# Nanobody variants against a Spirochaetaceae DRTGG domain

Target, a DRTGG domain-containing protein from a Spirochaetaceae bacterium: MTVEEIVKIVNGSIVTSTDISHNHAVSYGFASDLMSDVLTVTADQVLLITGLSNAQTVRTAMMSDIHVVLFGRNKKVTAEMRSLAEQNEIVLLSTAYSVFRAAGELYRAGLKPIF

Starting nanobody, numbered sequentially along the chain: QVQLVESGGGLVQAGDSLRLSCAASGRTSEDFAEGWFRQALGKEREFVAVIIPDLDFTYYTDSVKGRFTISRDNAKNTVYLQMNSLKPEDTAVYYCARGVIRRRFPFFEASKYDYWGQGTQVTVSS

Predicted structure:
């Protein structure tokens, strides 16, 4: 599943530079606001779906080698978050959907669970 | 530029407790994962526990969960490993380590850590 497909499915937007968006496809989804659980994820091609929009979420994604993060409920994405994500090849996405709705629509569209 | 010194090892009996300390010296602005690893005679170094203060995160290998507790004293720049209900299988040289937080940092892999202490021997007799 490509970044463009994700954005269409959740009626979202890309909030980082589009230059990196074309290189990161995902096969798995992981929805969590608990960053300690995210740090234990070792699978590749994971989309993180979360309502926790802060710099620590971007650092957690970096440590777990997650390249695509979707923020629910139009949470603010700061310039600090965008800069950190772009420096580490991480695409940040935003949607008005809740985490549950975004995860449900993506699951229906074929995104696989990790656990 | 960062030096780590373990202390608190020794010889104890099964069921006893020990507290290991890892004092850090040297100055840095970097954020670290701070871990404990152990190496039994004739075995490879294995992950025991980690603390990542910036993420309010701790994690333990399965064999020590519920018995060991990692903690940090920021004022002393020291990490502790409280080891309760010790077993003969816990016998090893215990090393503290620091890894600079970066992309692709699996906290359980010793090869990803940048700074290491000299080790302290823990021996648990039956």
């Amino acid at each position: 599943m490509t970044v463009e497909e994700i954005v269409k499915i959740v009626n979202g937007s890309i909030v980082t530079s589009t230059d990196i968006s074309h290189n990161h496809a995902v096969s798995y989804g992981f929805a969590s606001d608990l960053m300690s659980d995210v740090l234990t994820v070792t699978a590749d091609q994971v989309l993180l779906i979360t309502g926790l929009s802060n710099a620590q979420t971007v650092r957690t994604a970096m440590m777990s080698d997650i390249h695509v993060v979707l923020f629910g409920r139009n949470k603010k994405v700061t310039a600090e978050m965008r800069s950190l994500a772009e420096q580490n090849e991480i695409v940040l996405l935003s949607t008005a959907y809740s985490v549950f709705r975004a995860a449900g629509e993506l699951y229906r569209a074929g995104l696989k669970p990790i656990f | 530029q960062v030096q780590l010194v373990e202390s608190g090892g020794g010889l104890v009996q099964a069921g006893d407790s020990l507290r290991l300390s890892c004092a850090a010296s040297g100055r840095t602005s970097e954020d670290f994962a701070e871990g404990w690893f152990r190496q039994a005679l004739g075995k490879e170094r294995e992950f025991v526990a980690v603390i990542i203060p910036d993420l309010d995160f701790t994690y333990y290998t399965d064999s020590v969960k519920g018995r060991f507790t990692i903690s940090r004293d920021n004022a002393k720049n020291t990490v502790y490993l409280q080891m309760n209900s010790l077993k003969p299988e816990d016998t090893a040289v215990y090393y503290c380590a620091r890894g600079v937080i970066r992309r692709r940092f699996p906290f359980f892999e010793a090869s990803k850590y940048d700074y290491w202490g000299q080790g302290t021997q823990v021996t648990v007799s039956s």

All structures and effects on binding described here are computed predictions, not measurements.

Step 1. Problem: Would you keep the nanobody variant F57D/I101V/R104Y or drop it? Solution: Drop it; predicted binding suffers. In the starting design, F57 (CDR2) rests on target S36 and L39. In CDR3, I101 touches target M63, and R104 forms a salt bridge with target D65. The variant has no reliable pose, so blame cannot be assigned.

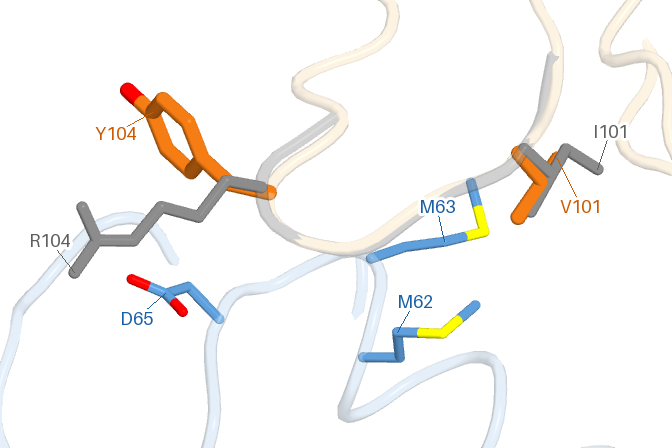
R104Y and I101V near target M62, M63 and D65, with old side chains gray, new ones orange and target residues blue. These views use one predicted model apiece and draw its polar contacts as dashes; the description keeps to bonds found in a majority of the models.

Step 2. Problem: Does D54E/L55F/R104M undermine what the running best does well? Solution: Yes, the prediction says it does. D54 only grazes target Q56, while L55 lies against target L39 and Q56. The swaps enlarge both CDR2 residues and remove R104's charge, but no dependable pose emerges to show which matters.

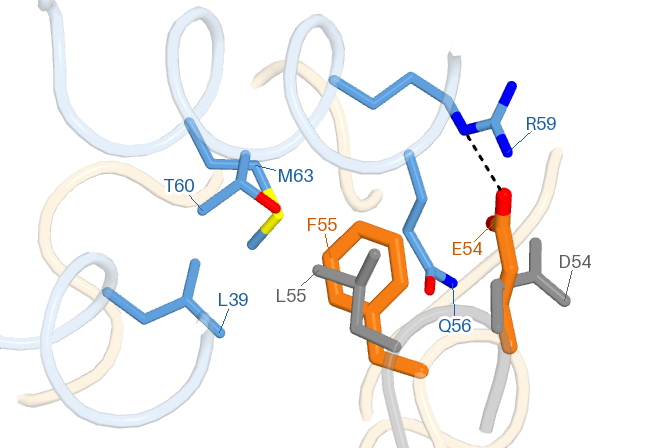
L55F and D54E near target L39, Q56, R59 and M63.

Step 3. Problem: If L55I/R104M/F107T were the only difference from the running best, would binding remain the same? Solution: No, it is predicted to decrease. Besides reshaping position 55 and removing R104's charge, this takes away a CDR3 ring that brushes target L39. The new contacts are uncertain, and no swap is isolated.

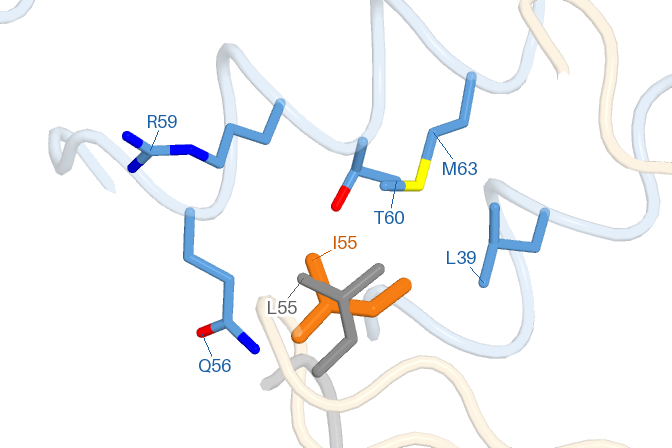
L55I near target L39, Q56 and R59.

Step 4. Problem: Does binding get worse or better with D54Y/L55I/F57M? Solution: Better, by prediction, and this becomes the running best. Y54 reaches target R59 and M62. I55 nestles against target L39, R59 and M63, with a backbone hydrogen bond to Q56, while M57 retains F57's partners. Binder I52 now meets target M63, and R104 trades its backbone bond with target M62 for a salt bridge with D44. Fuller coverage of this methionine-rich helical surface may explain the gain, though no swap earns the credit alone.

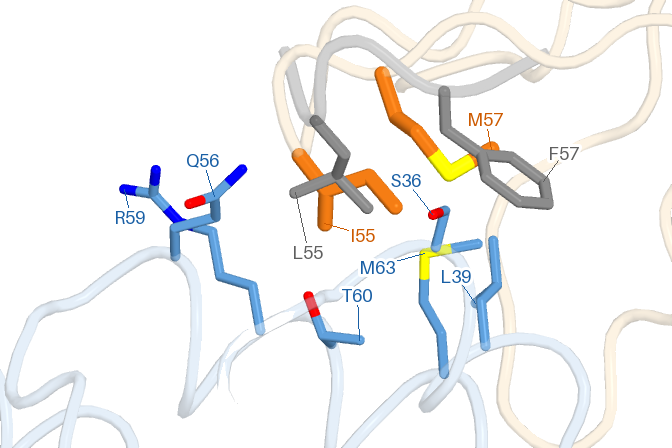
L55I and F57M near target S36, L39, Q56, R59 and M63.

Step 5. Problem: Evaluate the effect of I52V/I101Y/R104K on affinity. Solution: Predicted affinity falls sharply. Both isoleucines lie against target M63; one shrinks and the other becomes a bulky ring. Lysine keeps the charge that R104 offers target D44 and D65, yet no convincing pose remains. The cause is unresolved.

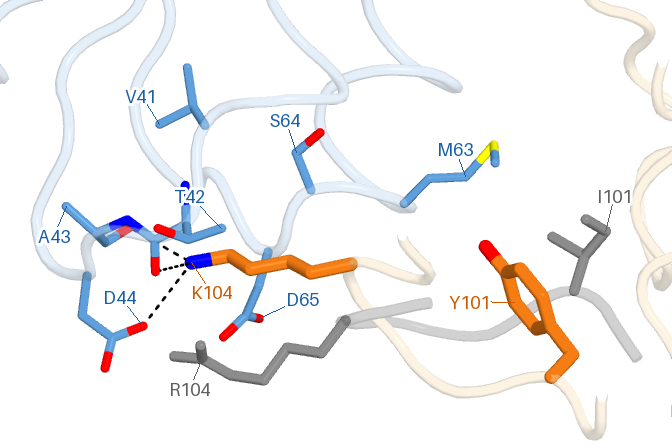
R104K and I101Y near target D44, M63 and D65.

Step 6. Problem: How would you describe the impact of Y54F/I101V/R104G on binding? Solution: Negative in the prediction. The pose shifts, with F54 adding target M63 and V101 adding target L39. G104 cannot make the old salt bridges and instead bonds backbone to backbone with target L39. Binder R103 takes over target D44 but loses its bond to N88. The new contacts apparently fail to repay the losses.

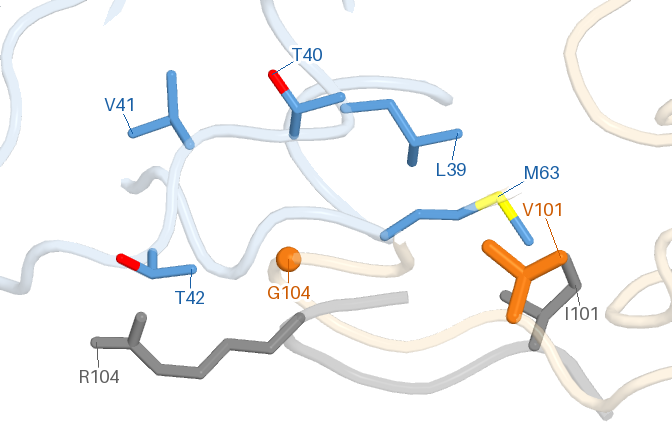
R104G and I101V near target L39, T42 and M63, with the old binder laid onto the new pose.

Step 7. Problem: Would you keep I101P or drop it? Solution: Drop it; modelled binding suffers badly, and no trustworthy pose is found. I101 leans on target M63. Proline has less reach and constrains the backbone, so it may lose that contact or distort CDR3.

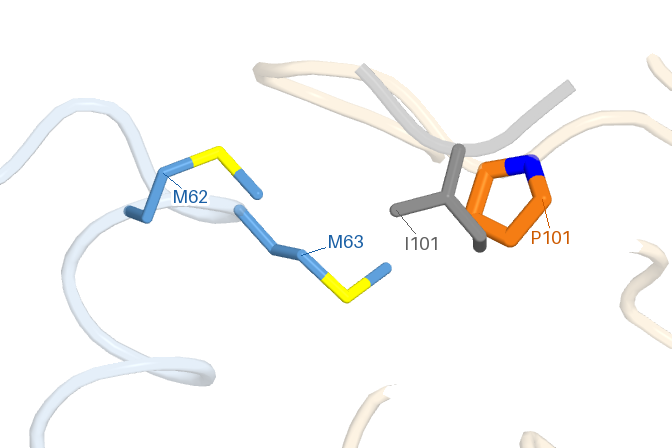
I101P near target M62 and M63.

Step 8. Problem: Does I52V/Y54F/I101M undermine the running best? Solution: Yes, severely, according to the prediction. All three original residues sit on the target patch formed by R59, M62 and M63. The replacements are hydrophobic, yet the pose becomes unreliable, suggesting that oiliness alone is not enough here.

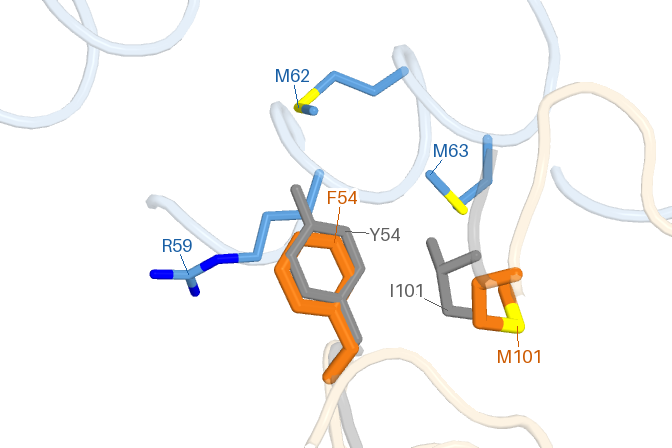
Y54F and I101M near target R59, M62 and M63.

Step 9. Problem: If Y54F were the only difference, would binding remain the same? Solution: No, it is expected to decrease. The ring stays on target R59 but exchanges M62 for M63, while binder Y59 settles against target S36. Tyrosine's hydroxyl may help position the ring, although no hydrogen bond from it is evident.

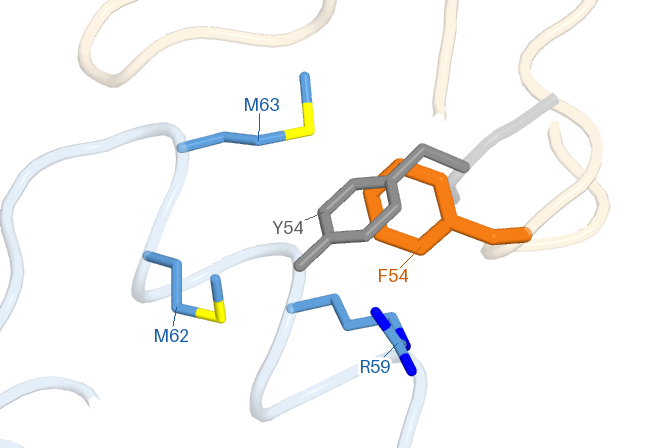
Y54F near target R59, M62 and M63.

Step 10. Problem: Does binding get worse or better with I52M/Y54L/D56G? Solution: Much worse, by prediction. The swaps alter I52's contact with target M63, remove the ring on target R59 and M62, and put flexible glycine where D56 skims target Q56. Without a credible pose, their effects cannot be separated.

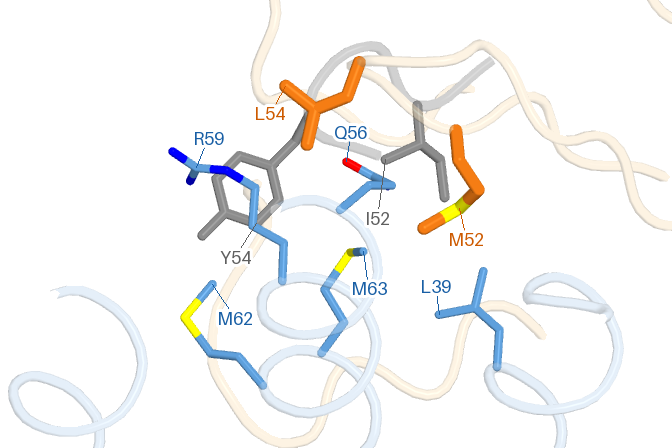
Y54L and I52M near target R59, M62 and M63.

Step 11. Problem: Evaluate the effect of I52M alone on affinity. Solution: Computed affinity drops steeply, and the pose is again uncertain. Compact, branched isoleucine may fit against target M63 in a way that longer, floppier methionine cannot. This swap could by itself account for step 10.

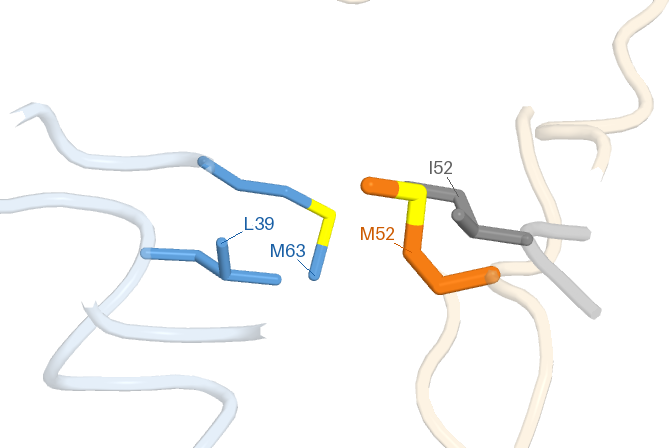
I52M near target L39 and M63.

Step 12. Problem: How would you describe the impact of R104Y on binding? Solution: Negligible in the prediction, so R104 stays. Tyrosine gives up the salt bridges with target D44 and D65, but still lies against D65 and makes backbone hydrogen bonds with target M62 and M63. Binder R103 also gains target H67. These contacts seem to compensate for the lost charge.

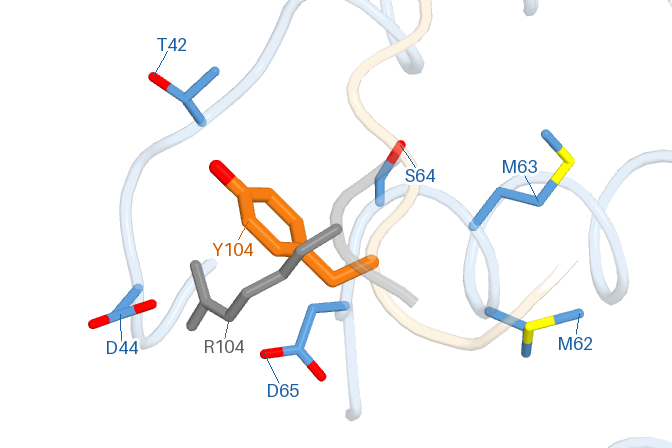
R104Y near target D44, M62, M63 and D65.

Step 13. Problem: Would you keep M57Y or drop it? Solution: Drop it; predicted binding suffers greatly, with no dependable pose. M57 rests on target S36 and L39. Phenylalanine did so in the starting design, so a ring can fit. The hydroxyl or the changed neighbors at binder positions 54 and 55 may be the trouble.

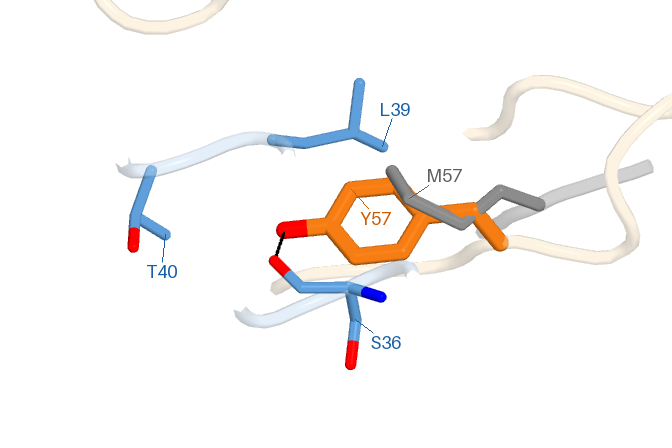
M57Y near target S36, L39 and T40.

Step 14. Problem: Does Y54Q/I55L/M57T undermine the running best? Solution: Yes, modelled binding weakens. Q54 leaves target R59 and M62 and merely grazes Q56. L55 loses target M63 and the hydrogen bond to Q56, and T57 keeps only target S36. A new salt bridge from binder D31 to target R59 apparently cannot offset the thinner packing.

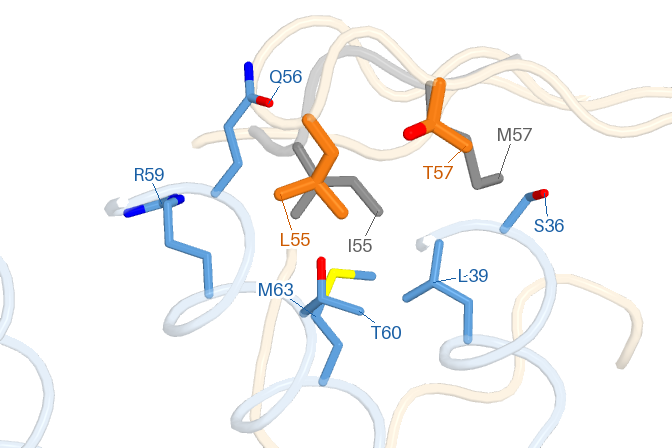
I55L and M57T near target S36, L39, Q56 and M63.

Step 15. Problem: If Y59L were the only difference, would binding remain the same? Solution: No, it is predicted to increase, and L59 joins the running best. This CDR2 position goes from brushing target S36 to brushing L39, which explains little. The benefit may be indirect: binder R103 gains a hydrogen bond to the backbone of target M62, and R104 to those of T42 and A43.

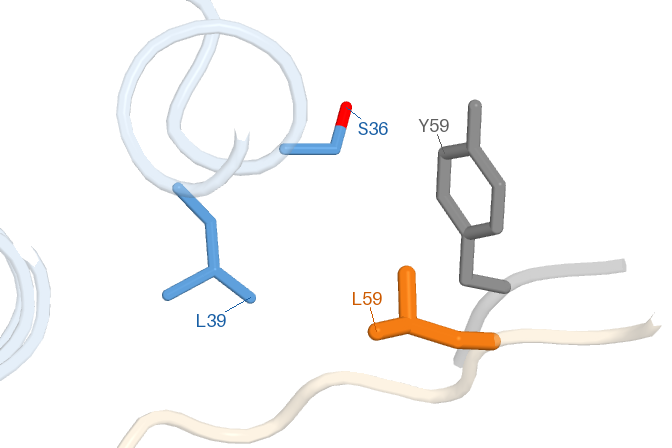
Y59L near target S36 and L39.

Step 16. Problem: Does binding get worse or better with F108W? Solution: Better, by prediction, so it is kept. In the running best, F108 of CDR3 has no lasting target contact, whereas W108 lies on target T40 and T42, plausibly because its larger ring spans the gap. Binder R103 moves from target M62 to D65 and H67, F105 gains a backbone bond with target M63, and R104 loses its bond to target A43.

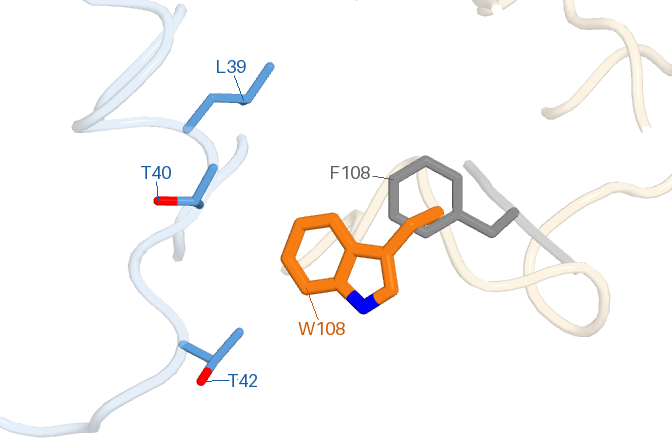
F108W near target L39, T40 and T42.

The best design overall carries D54Y/L55I/F57M/Y59L/F108W. It has a confidently modelled interface and is predicted to bind far better than the starting nanobody.

Final sequence: QVQLVESGGGLVQAGDSLRLSCAASGRTSEDFAEGWFRQALGKEREFVAVIIPYIDMTLYTDSVKGRFTISRDNAKNTVYLQMNSLKPEDTAVYYCARGVIRRRFPFWEASKYDYWGQGTQVTVSS

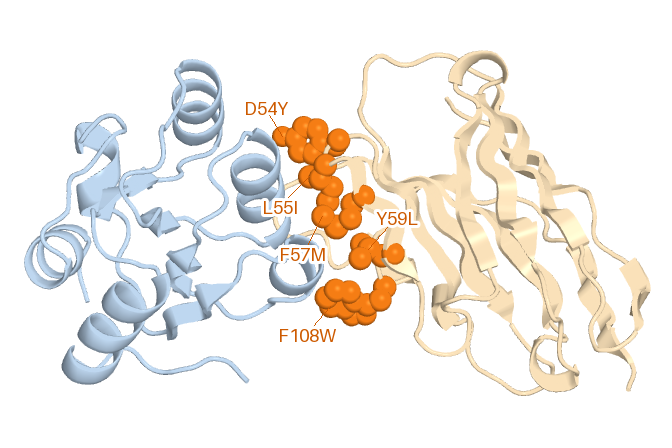
The final complex, with the target pale blue, the binder pale orange and side chains that differ from the start as orange spheres.

The predictions favor close hydrophobic packing around target M63 and L39. That means branched isoleucines at binder positions 52, 55 and 101, tyrosine at 54 against target R59 and M62, and F105 on M63. Along target M35 to T42, they favor methionine at binder position 57, leucine at 59 and tryptophan at 108, with F107 alongside. At the acidic target residues D44 and D65, binder R103 and R104 supply salt bridges, and both also hydrogen-bond to the target backbone, although tyrosine serves about equally well at 104 when tested alone.

The clearest swaps to avoid are I52M, I101P and M57Y, each predicted to be very costly alone, and Y54F, which costs less. Even chemically similar replacements can lose the modelled fit on this surface.